# Designing a minibinder against tyrosine-protein kinase PtkA

The target, PtkA from Mycobacteriales: MTDTLVIFDLDGTLTDSAEGIVASFRHALDAVGAPVPDGDLVSMIVGPPMPHTLSRLGLGDRVDEAIAAYRADYTTRGWAMNRVFDGIPELLDDLRTAGVRLAVATSKAEPTAQRILEHFELHEHFEVIAGASPDGTRARKADVVARALELLGDVPERVLMIGDRAHDVEGAAEHGIDTVVVGWGYGREDFAGPDAARPAAHVATVDDLREVLGV

The starting binder: SNKITKKDIKIIEEFFKEFKRLLKNDKSEEEYKEIFKKLIDFVKYLKKRFGDKWEAIFSYYLDKFFYN

Co-folded model of the target and the binder:
Amino acid sequence: MTDTLVIFDLDGTLTDSAEGIVASFRHALDAVGAPVPDGDLVSMIVGPPMPHTLSRLGLGDRVDEAIAAYRADYTTRGWAMNRVFDGIPELLDDLRTAGVRLAVATSKAEPTAQRILEHFELHEHFEVIAGASPDGTRARKADVVARALELLGDVPERVLMIGDRAHDVEGAAEHGIDTVVVGWGYGREDFAGPDAARPAAHVATVDDLREVLGV
Amino acid sequence: SNKITKKDIKIIEEFFKEFKRLLKNDKSEEEYKEIFKKLIDFVKYLKKRFGDKWEAIFSYYLDKFFYN
Repeated sequence: MTDTLVIFDLDGTLTDSAEGIVASFRHALDAVGAPVPDGDLVSMIVGPPMPHTLSRLGLGDRVDEAIAAYRADYTTRGWAMNRVFDGIPELLDDLRTAGVRLAVATSKAEPTAQRILEHFELHEHFEVIAGASPDGTRARKADVVARALELLGDVPERVLMIGDRAHDVEGAAEHGIDTVVVGWGYGREDFAGPDAARPAAHVATVDDLREVLGV
Repeated sequence: SNKITKKDIKIIEEFFKEFKRLLKNDKSEEEYKEIFKKLIDFVKYLKKRFGDKWEAIFSYYLDKFFYN
């Protein structure tokens, strides 16, 4: 237990972030005169790095402007639509008390992730808060996990990822790290198919996650 | 060159100061869209002036004026 690192995703795992992300995404597309895709936007856009998502929409020369518009809107109003999932602060406190080392690895821009965690007074639980680089050069979950491990330096023998999306499982797996997938996030559709990523466990509630983590 | 000058810094800071001021109160959808047209024009300016460094500059000053 004391030689354990637990790495948390942010959006859909620690924070209920979908409302603000969707709002700022819709605004960004409107600002550049692009249509919003049909379908389940939450499933499509919450979790992956936003510059990557916007780059896949066929915006041509407008991609950079959409990225900037998203970031500006999210920084001014979208970020404030966040909530901490019930039970998360108590879970983090109990893990810390049990001697478990904690880090964040998020596809969200690192300064924005820091700001959000400070706002909710959760930042002090984490030795490392790793996020995407603001210029997009570090964006994939595997890259952000690598940054978290680099910043930590002295990595324990046992490491576990906690996330809600397939890219959490896939990104952690590139480092030989198992993932527990949480059911309260945004990845319901990610794990349904025959070729779906295979986490070490699925948990439905924070209490179930406590049981898996031994707190 | 792409080196940032004192004149560039003044232009960038005045933009973000005004952008923040314009967003301070509730806005109609139309007003908000007009404010973001100014942002789009500013991004085009940064791309023309600074090329591939535009995003790092944009992010730094956005955080400076809005991160508290």

Every structure here is computed, and every binding outcome is inferred from those structures rather than measured.

1. We begin with Lys44Arg + Trp54Glu. In the starting binder, our first reference, Lys44 grazes the target's Glu65, while Trp54 rests against its Asp64 and Ala68. The variant is predicted to bind far more weakly, with no reliable placement on the target. Trading a large ring for a negative charge beside Asp64 could be responsible, but the two mutations cannot be separated.

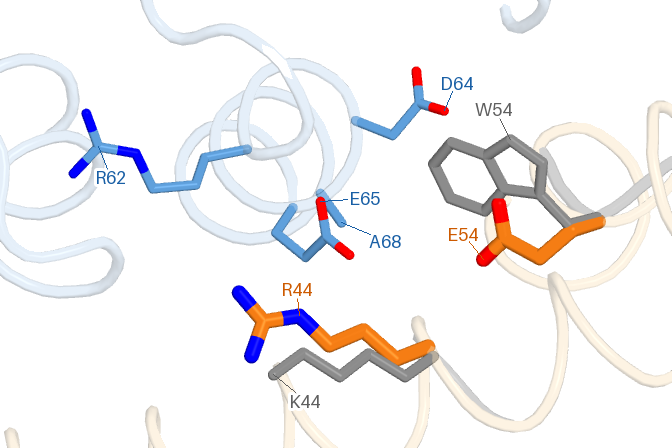
Lys44Arg + Trp54Glu overlaid on the reference pose, with old side chains in gray, new ones in orange, and target residues, including Asp64, Glu65 and Ala68, in blue. Here and below, any dashes link polar atoms that lie close in one sampled model; the description keeps to bonds found in a majority of the models.

2. Next comes Tyr32Asp + Ile40Leu. Tyr32 touches the target's His27 and hydrogen-bonds to its Asp73 and Arg77; Ile40 meets its Glu65. Predicted binding is much weaker, and the binder's position becomes uncertain. Aspartate may be repelled by Asp73, though Leu40 could share the blame.

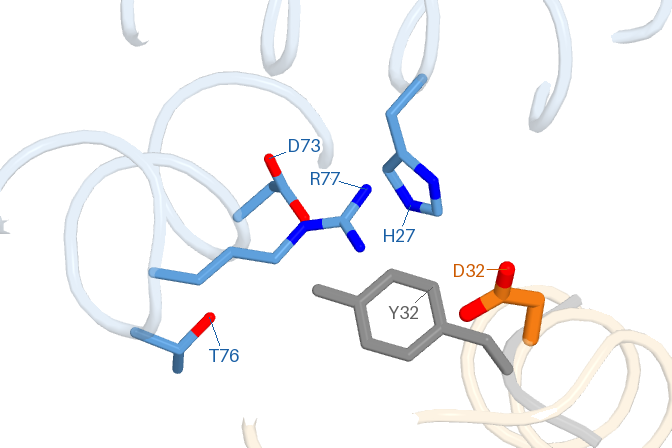
Tyr32Asp overlaid on the reference pose, near target His27, Asp73, Thr76 and Arg77.

3. Glu55Ser changes a residue lying against the target's Asp135. This variant is predicted to bind more tightly and becomes the reference. Serine still touches Asp135 and adds a hydrogen bond to the backbone of target Pro134. Removing a negative charge beside an aspartate probably helps.

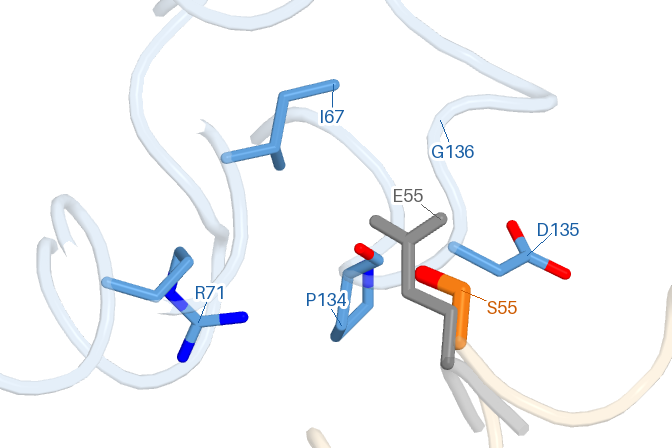
Glu55Ser with target Pro134 and Asp135.

4. Val43Ile adds a carbon where the binder's second helix meets target Glu65 and Ala68. Binding is predicted to weaken, so valine stays. Isoleucine keeps the same neighbors, but elsewhere the salt bridge from binder Glu29 to target Arg77 and the hydrogen bond from binder Tyr32 to target Thr76 disappear. The extra bulk may nudge the helix.

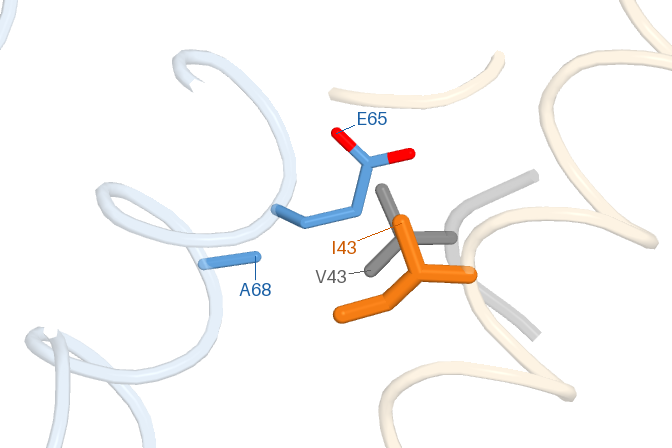
Val43Ile with target Glu65 and Ala68.

5. Tyr32Arg replaces the tyrosine that touches target His27 and hydrogen-bonds to Asp73, Thr76 and Arg77. The prediction is tighter binding, and we have a new reference. Arginine forms a salt bridge with Asp73 and keeps the bond to Thr76. That charge pairing apparently outweighs having the positive Arg77 close by.

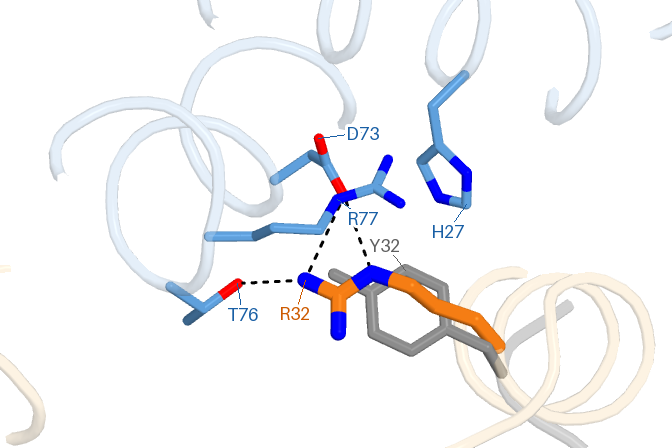
Tyr32Arg with target His27, Asp73, Thr76 and Arg77.

6. Next door, Lys33Glu alters a residue that forms a salt bridge with target Asp30. The variant is predicted to bind more weakly and is dropped. Glutamate puts a like charge beside Asp30, presumably turning attraction into repulsion.

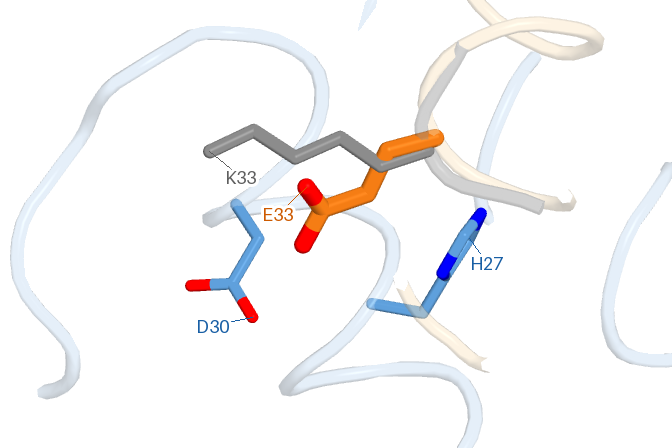
Lys33Glu with target His27 and Asp30.

7. Now take Val43Asn + Phe66Gln. Val43 contacts target Glu65 and Ala68; Phe66 covers target Thr75 and Thr76, and its backbone hydrogen-bonds to Arg115. Modelled binding falls sharply. Asparagine only brushes its neighbors, and glutamine retains just Thr75. Lost nonpolar contact is a likely cause, though we cannot say which site matters more.

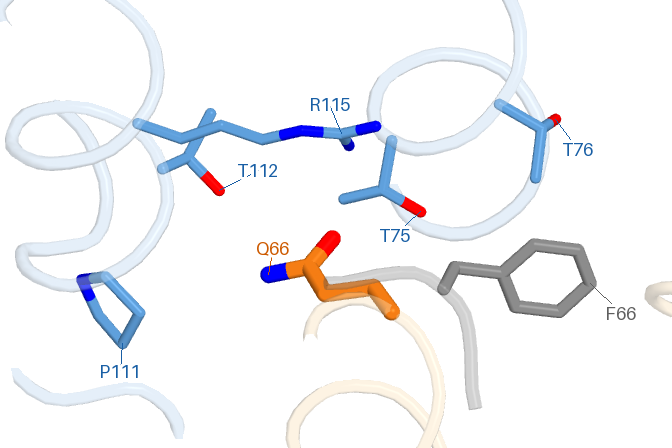
Phe66Gln with target Thr75, Thr76 and Arg115.

8. Leu39Tyr swaps a leucine nestled against target Ala69 and Ala72. Much weaker binding is predicted, and we keep leucine. Tyrosine leaves both alanines and touches Ala68 instead, suggesting that its long, rigid ring does not fit between the helices.

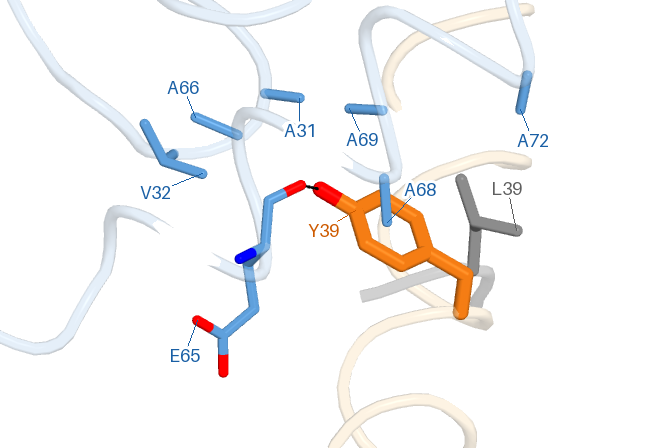
Leu39Tyr with target Ala68, Ala69 and Ala72.

9. Consider Ser59Asn + Tyr67Leu. Ser59, in the third helix, hydrogen-bonds to target Arg71. Tyr67, in the binder's tail, touches target Thr75, Pro111 and Arg115 and hydrogen-bonds to Thr112. The pair is predicted to bind more tightly, and both enter the reference. Asparagine keeps the Arg71 bond and reaches target Pro134; leucine gives up Thr112 but holds the rest. Either may improve the fit.

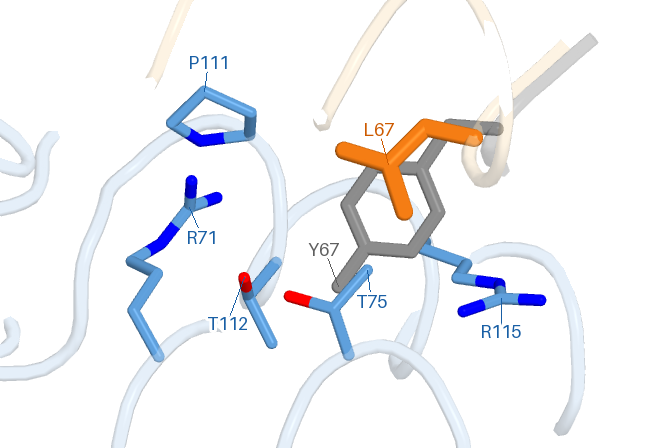
Tyr67Leu with target Thr75, Pro111, Thr112 and Arg115.

10. With Val43Lys, we return to the valine beside target Glu65. The variant is predicted to bind far more weakly, and no dependable bound arrangement emerges. Although acidic residues are nearby, the results at this position suggest that a compact, nonpolar side chain matters more than charge pairing.

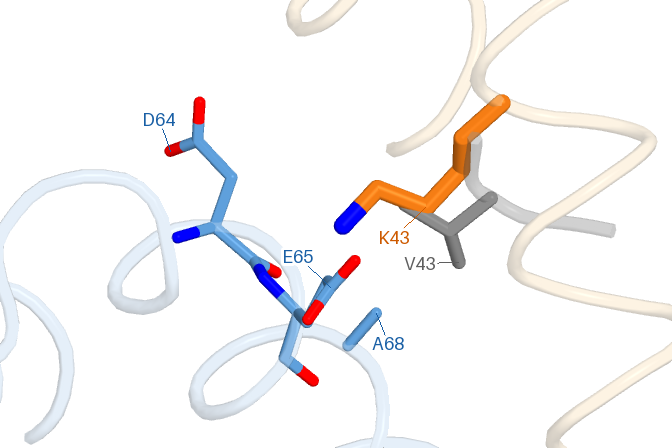
Val43Lys with target Asp64, Glu65 and Ala68.

11. Ser55Asn modifies a serine that now only skims target Asp135. Predicted binding is about the same, so serine remains. Asparagine makes fuller contact with Asp135 to no evident benefit. Both are neutral, which fits the idea that the earlier gain came from removing glutamate's charge.

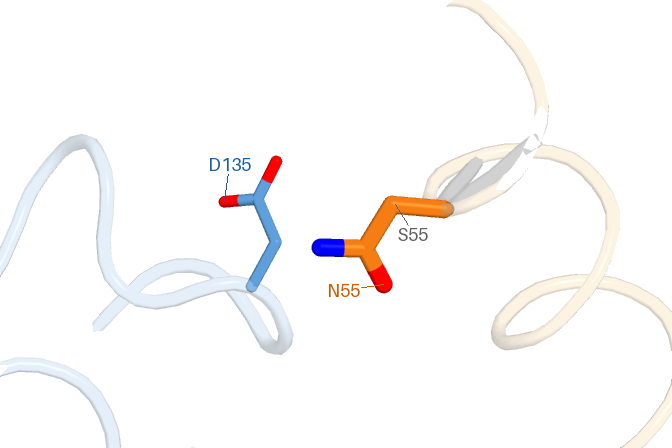
Ser55Asn with target Asp135.

12. Leu62Ser shrinks a residue seated among target Arg71, Ala72 and Thr75. Here the predicted binding is far weaker, and leucine stays. Serine scarcely reaches Arg71, while binder Leu39, Trp54 and Asn59 also lose contacts. Leucine probably acts as a hydrophobic anchor that steadies its surroundings.

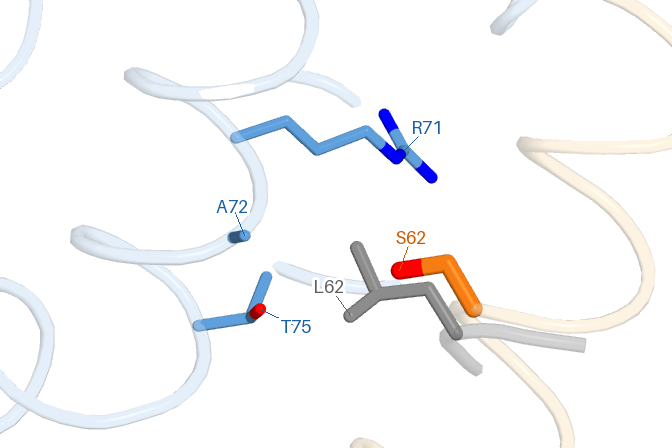
Leu62Ser with target Arg71, Ala72 and Thr75.

13. In the first helix, Leu23Val shortens a side chain touching target Thr76. The variant is predicted to bind about as tightly, and the reference stands. Valine still reaches Thr76, so either size seems adequate.

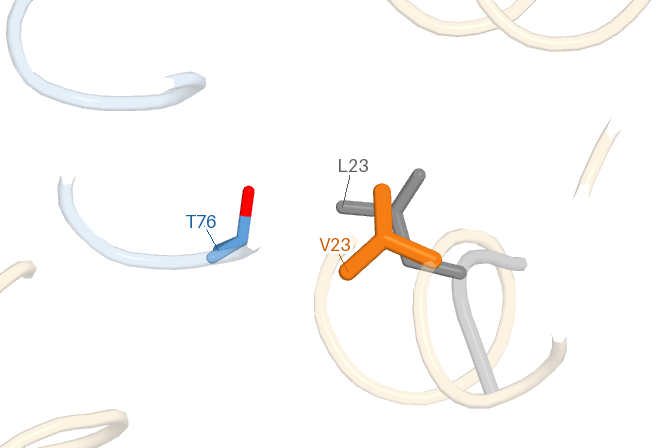
Leu23Val with target Thr76.

14. Leu67Met changes the tail residue lying against target Thr75, Pro111 and Arg115. We see essentially no change in predicted binding and retain leucine. Methionine keeps those contacts and adds Thr112; the patch appears to accept either nonpolar chain.

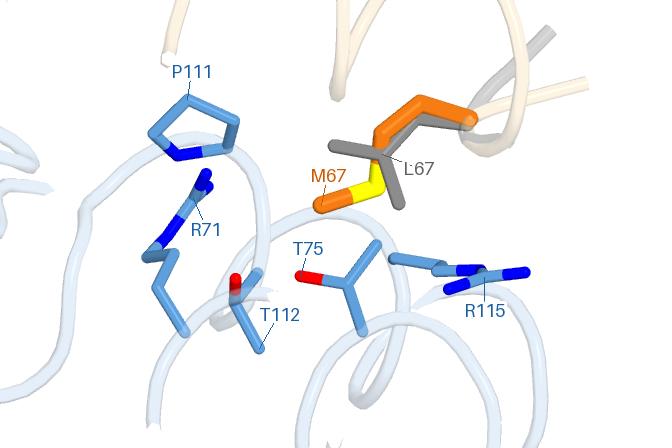
Leu67Met with target Thr75, Pro111, Thr112 and Arg115.

15. Asp63Glu lengthens a residue that forms a salt bridge with target Arg71. Predicted binding holds level, so aspartate stays. Glutamate preserves the bridge and also touches target Pro111, suggesting that length matters little here.

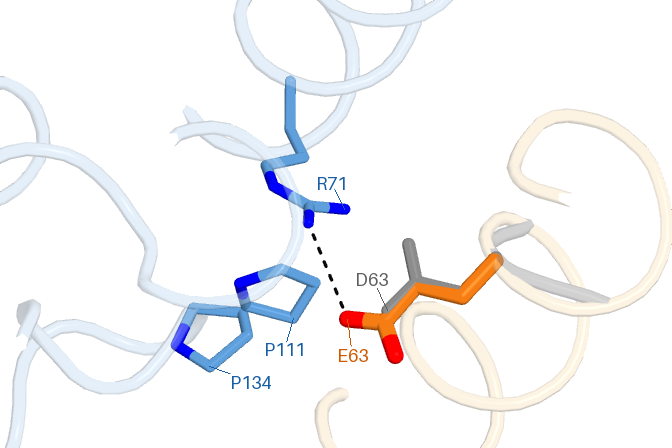
Asp63Glu with target Arg71 and Pro111.

The best design carries Tyr32Arg + Glu55Ser + Ser59Asn + Tyr67Leu. It has a confidently modelled interface and is predicted to bind far more tightly than the start.

Its sequence: SNKITKKDIKIIEEFFKEFKRLLKNDKSEEERKEIFKKLIDFVKYLKKRFGDKWSAIFNYYLDKFFLN

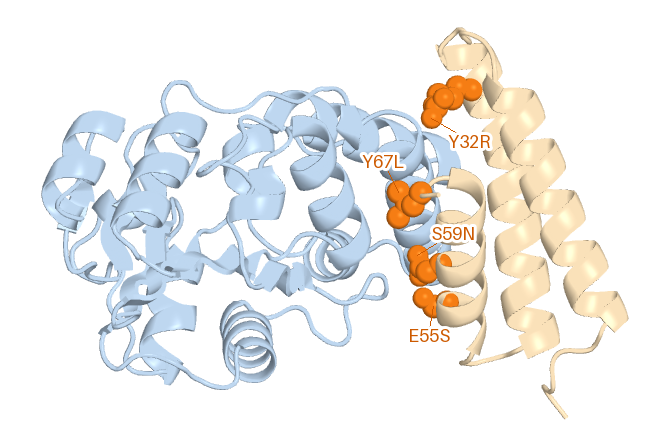
The final complex, with the target in pale blue, the binder in pale orange and the mutated side chains as orange spheres.

So what does PtkA want? The predictions favor a close-fitting nonpolar face against the target helix bearing Ala68, Ala69 and Ala72. Binder Leu39, Val43 and Leu62 are the clearest cases. Phe19, Phe36, Trp54, Phe58 and Phe66 add aromatic contact, although none was tested alone.

Around that face, the predictions favor complementary charges: binder Arg32 for target Asp73, Lys33 for Asp30, and an acidic residue at 63 for Arg71. Binder position 55 does best with a small, neutral, polar residue, while 23 accepts leucine or valine and 67 accepts leucine or methionine.

They argue against acidic side chains facing the target's aspartates, a bulky ring at binder position 39, anything longer than valine at 43, and a small polar residue at 62.